# Mutational analysis of an antibody Fv designed against ClpS

The target is the ATP-dependent Clp protease adapter protein ClpS from *Crossiella*.

Target sequence: MFPVVLHDDKATQMSVVAYALAEVCRIAPEEAVRLMLLVHNEGKAEVACYTSADEAERVVAQMHFHGIDATVAVTQ

Starting Fv, numbered sequentially along each chain: VH: EVHLVESGGGLVQPGRSLRLSCAASGFTFSDNSMHWVRQAPGKGLEWVSDISSDGGSTGYADSVKGRFTVSRDNAKNSLYLQMNSLRGEDTAIYYCAKEPYFGKYSIPGLMDVWGQGTTVTVSS VL: DIQMTQSPILLSASVGDRVTITCRASQSVGFFVNWYQQRTNGSPRLLIYAATTLLSGVPSRFSGSGSGTDFTLTINSLQPDDEADYYCQQNFDEHSSTFGAGTRLEIK

Computed backbone of the complex, before any changes:
């Protein structure tokens, strides 16, 4: 599994983060709002997890296109 | 039960000042950003101002910027709107409204509970 | 500023009808559209946020849909108490929230 982690960014509007979660990760609006607020409040959060490393890296690239700080975390 | 009660409205002449108050009860006031929204007679809703939960960040609509000042006193569970240099177009019902707070988060710009409003009439 | 254009301005319908109110944003607001109800001599009441999410305590006959620029509020099986003005609002821009001009719903 390849988790995608979003990191808080003071410069990016929370609405942009939530919309990107919905568009890029196909997350329902209510959950996208919850995850966006979790990233804001905790400094980072896992927002999605993929079985393909290529898919995870593609998602991170799409997040960067929206100006959002994201990484693929390494897990078991 | 969450309640918001506005007061301080009245009839004033153009160029004069009024200070509106909003008394909050039934929730932890210091957790919530607050908004002022007005409604001219027979017209729709117009956002006026907001203030963050700690009072450190404020915003204003262009139509009131430089004339209105929003403030809050968290010890008194109170929100205020100082309205200076009043004009005829400021005639409206003024509502205070709270943003929801879900423990560690809120939804900026969302207004889940509104007061009953206080009427301001600016007339010569 | 992001403009919110509502239609229709006035809607007349009968108890039991299904009615739809639309709201169009001048630019994309994602899903950050909220719907409020205001009965005559009443204060605004939040019905729906994030385009589709019903606030707790709002009857299930209310529903919202849309994303981007086009949004709808639907009332299924209209009730007499639904006679009110309805407003959409965008909160995509945290510091420049704007409301639509409103839709008056009259019950025949």
């Amino acid at each position: 599994m390849f988790p995608v982690v979003l990191h808080d960014d003071k410069a990016t509007q929370m609405s942009v983060v939530a919309y990107a979660l919905a568009e890029v990760c196909r997350i329902a609006p209510e959950e996208a709002v919850r995850l966006m607020l979790l990233v804001h409040n905790e400094g980072k959060a896992e927002v999605a997890c993929y079985t393909s490393a290529d898919e995870a890296e593609r998602v991170v690239a799409q997040m960067h296109f929206h100006g959002i700080d994201a990484t693929v975390a390494v897990t078991q | 039960e969450v309640h918001l009660v506005e007061s301080g409205g009245g009839l004033v002449q153009p160029g004069r000042s009024l200070r509106l108050s909003c008394a909050a009860s039934g929730f932890t006031f210091s957790d919530n950003s607050m908004h002022w929204v007005r409604q001219a007679p027979g017209k729709g809703l117009e956002w006026v101002s907001d203030i963050s939960s700690d009072g450190g960040s404020t915003g204003y609509a262009d139509s009131v910027k430089g004339r209105f000042t929003v403030s809050r006193d968290n010890a008194k569970n109170s929100l205020y709107l100082q309205m200076n240099s009043l004009r005829g177009e400021d005639t409206a019902i003024y509502y205070c409204a709270k943003e929801p707070y879900f423990g560690k988060y809120s939804i900026p710009g969302l207004m889940d509970v509104w007061g009953q409003g206080t009427t301001v009439t600016v007339s010569s | 500023d992001i403009q919110m254009t509502q239609s229709p301005i006035l809607l007349s319908a009968s108890v039991g009808d299904r009615v739809t109110i639309t709201c169009r944003a001048s630019q994309s607001v994602g899903f950050f559209v909220n719907w409020y109800q205001q009965r005559t001599n009443g204060s605004p009441r939040l019905l729906i946020y994030a385009a589709t999410t019903l606030l707790s305590g709002v009857p299930s006959r209310f529903s919202g849909s849309g994303s981007g620029t086009d949004f709808t509020l639907t009332i299924n099986s209209l009730q007499p108490d639904d006679e009110a003005d309805y407003y959409c609002q965008q909160n995509f821009d945290e510091h420049s929230s704007t409301f639509g001009a409103g839709t008056r719903l009259e019950i025949k």

All structures and effects described here come from computational prediction of the binding interface, not from measurement.

## 1. VL G30P

For VL G30P, in CDR-L1, the model expects binding to fall. Proline restricts a backbone that glycine leaves flexible, but neither this variant nor the starting design adopts a reliable pose, so contacts cannot explain the difference. The starting design remains the running best.

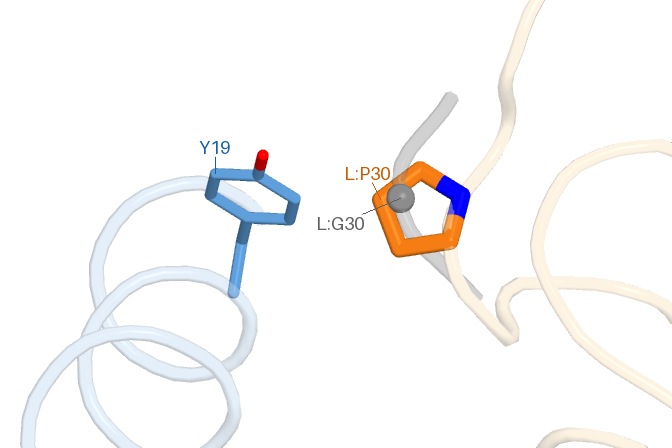
VL G30P near target Y19, with the old side chain in gray, the new one in orange and target residues in blue. In every panel, a dashed line is a polar contact in that particular model; only those that persist from model to model count as bonds in the text.

## 2. VH F102Y and S106P

Against the target, the variant with VH F102Y and S106P is predicted to perform far better than the running best. A well-defined pose now emerges. VH Y102, in CDR-H3, lies against target E30, R34 and L37 and forms a hydrogen bond with E30. Tyrosine suits this mixed surface, since its ring can cover nonpolar atoms while its hydroxyl, which phenylalanine lacks, can pair with a carboxylate.

VH P106 only grazes target L37, although it may help by stiffening the loop. Neither mutation is tested alone, so the credit is shared, and both are carried forward.

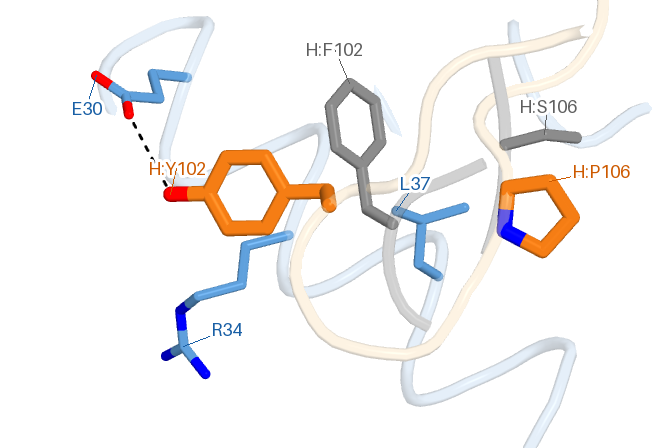
VH F102Y and S106P with target E30, R34 and L37.

## 3. VL T53N and E94G

Benchmarked against the running best, the variant with VL T53N and E94G ranks far lower for predicted binding. Beforehand, VL T53 in CDR-L2 rests against target E30, and VL E94 in CDR-L3 lightly touches target Q13, M14 and S15. Afterwards, the pose is uncertain. Asparagine gives up the branched shape of threonine, while glycine removes a side chain and may loosen its loop. Either could be responsible, and neither is kept.

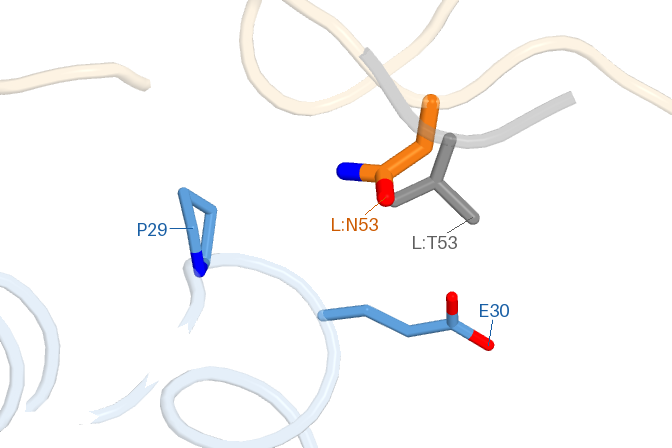
VL T53N with target P29 and E30.

## 4. VH Y105Q

Given VH Y105Q, the model expects greatly diminished binding. In the running best, this CDR-H3 tyrosine packs against target L37, N41 and E42 and hydrogen-bonds to E42. With glutamine, the complex no longer settles into a reliable arrangement. Glutamine can also form hydrogen bonds, which suggests that polarity is insufficient without the broad, rigid ring. The tyrosine is retained.

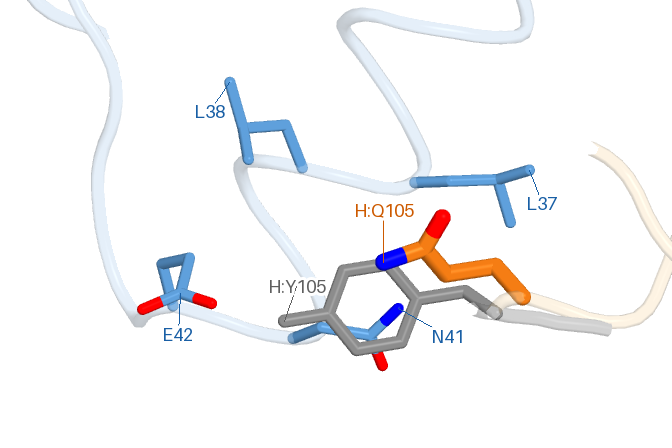
VH Y105Q with target L37, L38, N41 and E42.

## 5. VH K104Y

With VH K104Y, the predicted comparison with the running best comes out worse. The CDR-H3 lysine makes only marginal contact with target E42, and the tyrosine makes no consistent contact with the target. A positive charge near that glutamate may be useful even without close packing. The lysine stays.

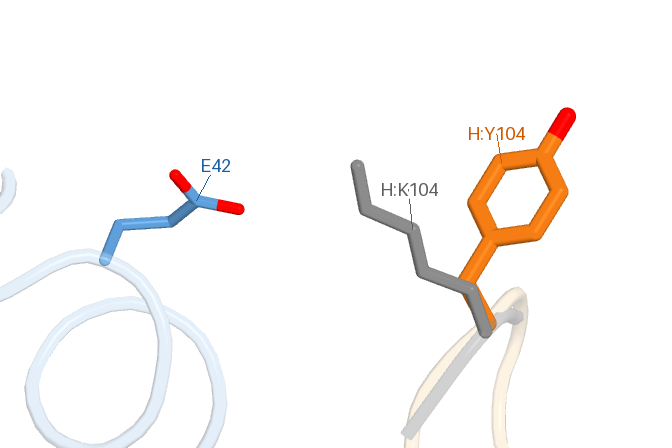
VH K104Y with target E42.

## 6. VH Y105H and P108W

Introducing VH Y105H and P108W brings a steep decline in predicted binding. Histidine keeps none of the contacts of VH Y105 steadily. At position 108, also in CDR-H3, proline lies against target M14, whereas the much larger tryptophan meets target V33 and M36.

The rest of the loop engages differently as well. VH Y102 loses its hydrogen bond to target E30 and its packing on E30 and R34. New hydrogen bonds link target N41 to the backbones of VH Y102 and K104, and VH K104 also bonds to the N41 backbone. These additions apparently fail to compensate for the lost tyrosine contacts, and both mutations are discarded.

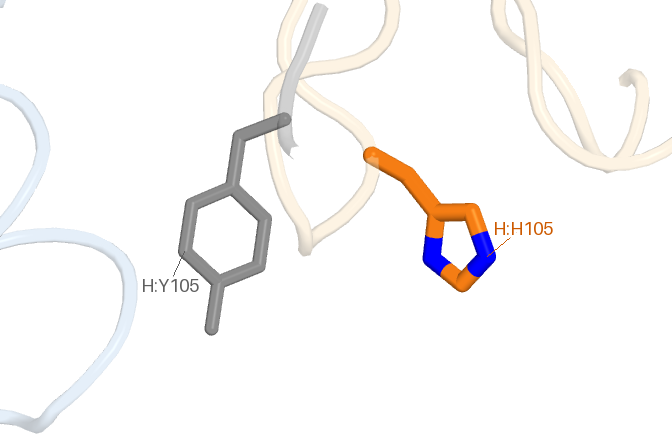
VH Y105H, with the old binder overlaid on the new pose and no target residue close enough to draw.

## 7. VH Y105D and P106M

For VH Y105D with P106M, the model expects binding to fall sharply. No dependable pose remains. Aspartate removes the ring that covers target L37 and brings a negative charge to the position facing target E42. Methionine replaces a proline that hardly touches L37 but may shape the loop. The two effects cannot be separated, and the running best is unchanged.

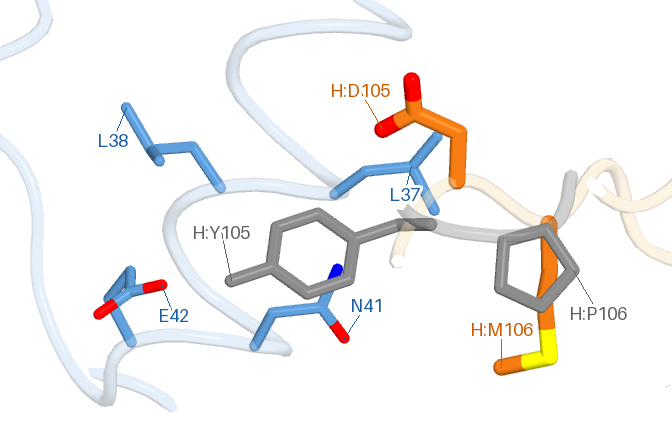
VH Y105D and P106M with target L37, L38, N41 and E42.

## 8. VH P100Y

Against the target, the VH P100Y variant is predicted to perform better than the running best. Neither residue at this CDR-H3 position makes sustained contact with the target. The gain appears in the other chain, where VL F31 now packs against target V33. The mutation may therefore act indirectly, by changing how the loops sit together, although the contacts do not establish a mechanism. It is carried forward.

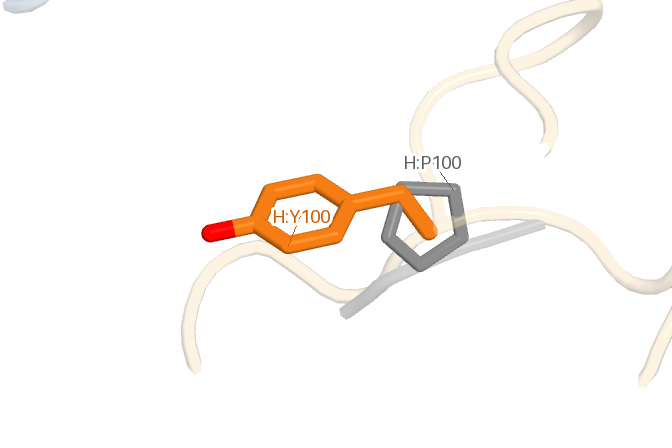
VH P100Y, with no target residue close enough to draw.

## 9. VL F31W and F92R

Benchmarked against the running best, the variant with VL F31W and F92R ranks far lower for predicted binding. VL F31, in CDR-L1, occupies a largely hydrophobic patch formed by target A18, Y19, A22, P29, A32 and V33. VL F92, in CDR-L3, lies against target S15, and its backbone hydrogen-bonds to target Q13 and S15.

The variant has no reliable pose. Tryptophan may be too large for the patch, and arginine substitutes a flexible, charged side chain for a ring that may steady those backbone bonds. Which matters more is unresolved, and both phenylalanines are retained.

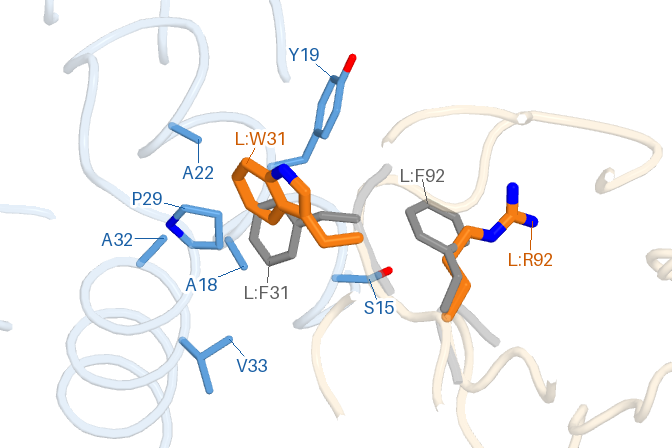
VL F31W and F92R with target S15, A18, Y19, A22, P29, A32 and V33.

## 10. VL T53I

Given VL T53I, the model expects diminished binding. Isoleucine rests against target E30 as threonine does, and VL F32 gains contact with target M36. The contacts thus offer no explanation for the decline, though a larger hydrophobic group may fit poorly beside the glutamate. The mutation is not kept.

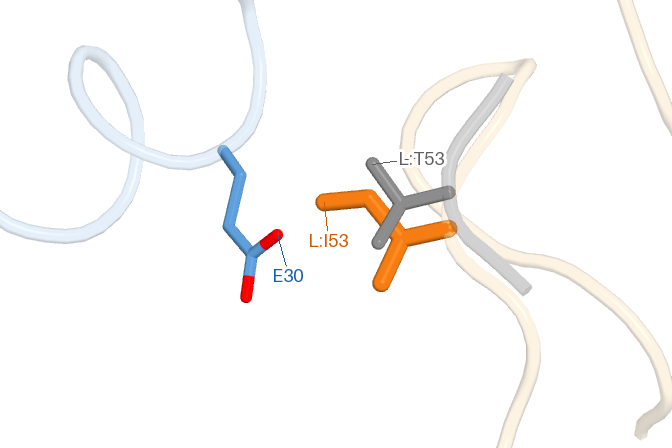
VL T53I with target E30.

## 11. VL T53V and S97T

With VL T53V and S97T, the predicted comparison with the running best comes out better. Valine, close to threonine in size and shape, preserves the packing against target E30. Position 97, in CDR-L3, has no stable target contact as either serine or threonine.

VL F32 again reaches target M36, but it also does so in the lower-ranked T53I variant, so this contact alone cannot explain the gain. A compact side chain at position 53 may fit best, or S97T may help indirectly. Both mutations enter the running best.

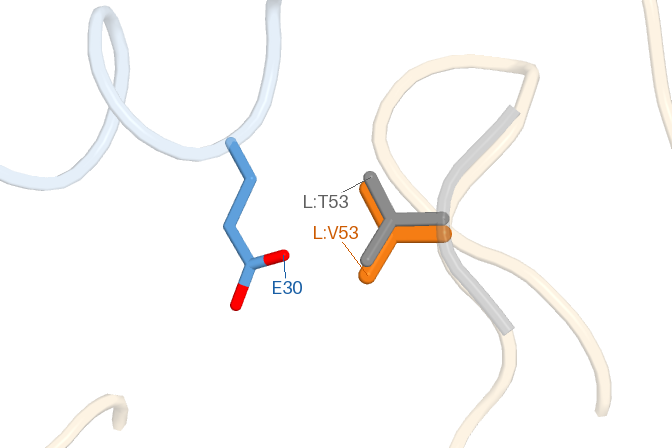
VL T53V with target E30.

## 12. VL F31P and A50I

Introducing VL F31P and A50I brings a large decline in predicted binding. The pose becomes uncertain. Proline cannot supply the ring with which VL F31 spans the target patch from A18 to V33. VL A50, in CDR-L2, just reaches target P29 and V33 at the edge of that patch, where isoleucine may cause crowding. Both explanations are plausible, and neither mutation is kept.

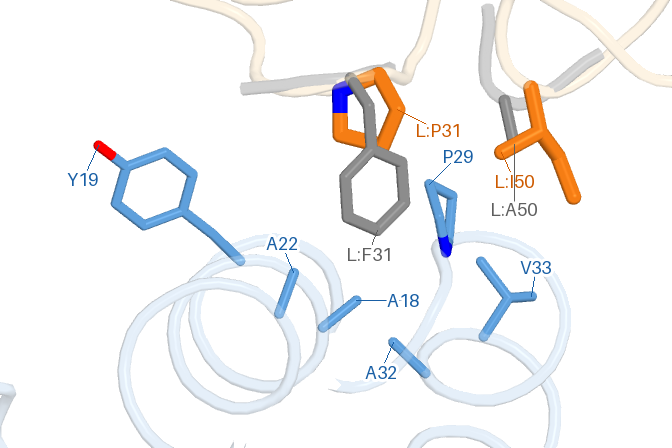
VL F31P and A50I with target A18, Y19, A22, P29, A32 and V33.

## 13. VH K104P and I107Y

For VH K104P with I107Y, the model expects binding to fall substantially. Proline loses the slight contact of lysine with target E42 and constrains the CDR-H3 backbone. VH I107 fits against target V33 and L37, whereas tyrosine keeps V33 but exchanges L37 for M36. VH Y105 additionally meets target L38.

The branched isoleucine may suit this aliphatic helix surface better than a long ring does. However, the lysine is lost too, and replacing it alone is already unfavorable in variant 5. The running best stands.

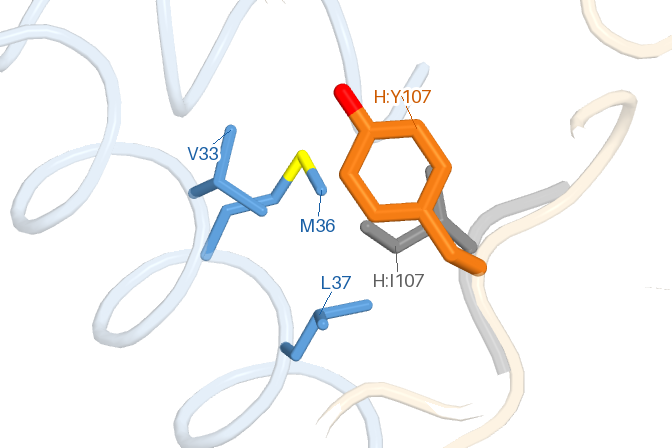
VH I107Y with target V33, M36 and L37.

## 14. VH Y105K and I107F

Against the target, the variant with VH Y105K and I107F is predicted to perform far worse than the running best. Both original residues pack against target L37, and no trustworthy pose survives their replacement. Lysine could in principle pair with target E42, but it lacks the flat surface of tyrosine. Phenylalanine remains hydrophobic while changing the shape presented to target V33 and L37. Blame cannot be assigned to either alone, and both are discarded.

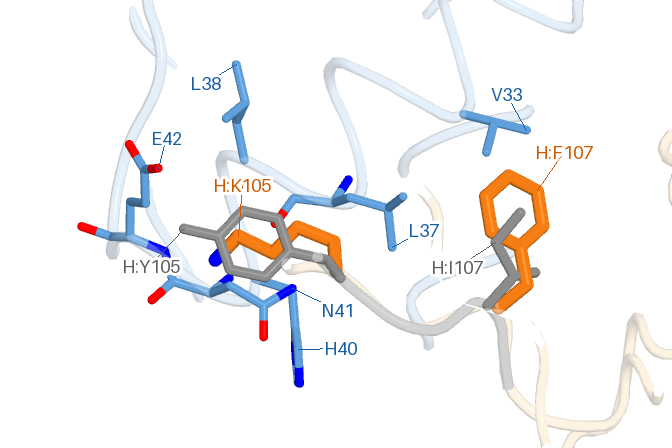
VH Y105K and I107F overlaid on the pose of the earlier design, with target V33, L37, L38, H40, N41 and E42.

## 15. VL Y49H

Benchmarked against the running best, the VL Y49H variant ranks far lower for predicted binding. This framework tyrosine only brushes target E30, and histidine makes no steady target contact. So small a change in contacts hardly accounts for the result. The tyrosine may instead support the neighboring loops, and it is retained.

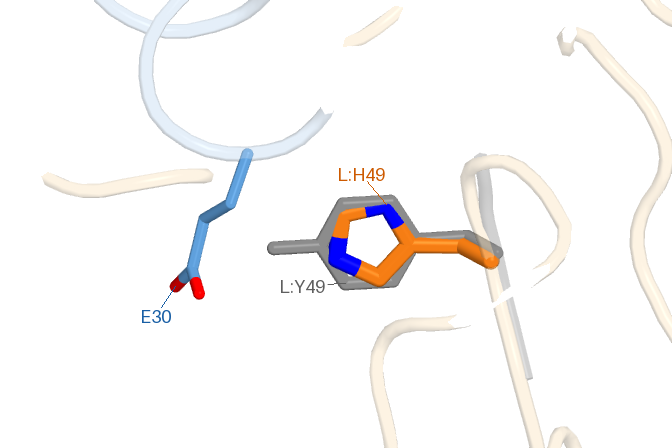
VL Y49H with target E30.

## 16. VH Y105S

Given VH Y105S, the model expects greatly diminished binding. Serine still touches target L37 and forms a hydrogen bond with target N41, but no longer reaches E42. The losses spread further: VH Y102 loses its hydrogen bond to target E30, VH I107 leaves target L37, and VL F32 leaves target M36. A hydroxyl alone thus seems insufficient, and the tyrosine ring probably helps hold the wider interface in register. The mutation is not adopted.

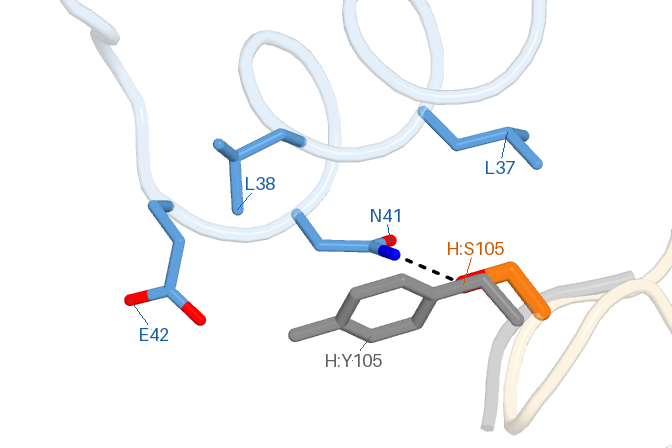
VH Y105S with target L37, L38, N41 and E42.

## The final design and the requirements of the target

The overall best is variant 11, which carries VH P100Y, F102Y and S106P together with VL T53V and S97T. It ranks far above the starting design for predicted binding, and its interface is modelled with confidence.

Final sequence: VH: EVHLVESGGGLVQPGRSLRLSCAASGFTFSDNSMHWVRQAPGKGLEWVSDISSDGGSTGYADSVKGRFTVSRDNAKNSLYLQMNSLRGEDTAIYYCAKEYYYGKYPIPGLMDVWGQGTTVTVSS VL: DIQMTQSPILLSASVGDRVTITCRASQSVGFFVNWYQQRTNGSPRLLIYAATVLLSGVPSRFSGSGSGTDFTLTINSLQPDDEADYYCQQNFDEHSTTFGAGTRLEIK

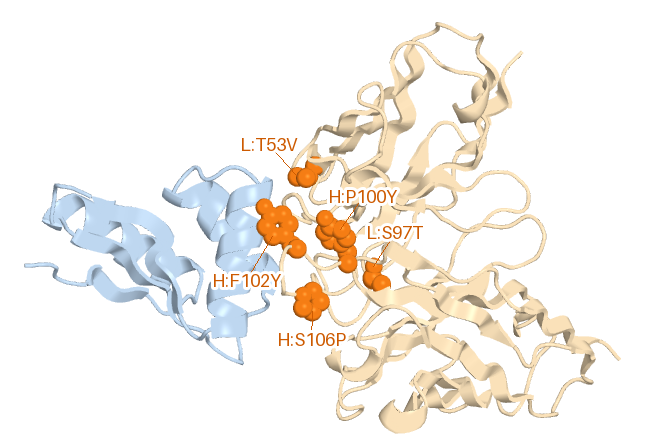
The final complex, with the target in pale blue, the binder in pale orange and side chains that differ from the start as orange spheres.

The predictions favor a binder that covers the helical surface of ClpS with hydrophobic side chains and meets its glutamates with tyrosines. In CDR-H3, this means VH Y102 against target E30, R34 and L37, and VH Y105 against target L37, N41 and E42, each hydrogen-bonded to its glutamate. The branched VH I107 covers target V33 and L37, and VH P108 meets target M14.

In the other chain, the favored arrangement places VL F31 in the patch of target A18, Y19, A22, P29, A32 and V33, and VL F32 against target S15, A18 and M36. VL F92 packs against target S15 and bonds to it through the backbone, VL E94 meets target Q13, and the compact VL V53 sits beside target E30. Residues with little or no contact also matter, with tyrosine preferred at VH 100 and VL 49 and lysine at VH 104.

Above all, the predictions argue against replacing VH Y105, since every variant that does so ranks far lower. They also disfavor isoleucine or, less certainly, asparagine at VL 53. Changing the ring at VL 31 or placing larger aromatic residues at VH 107 and 108 appears unfavorable too, although that evidence comes only from paired mutations.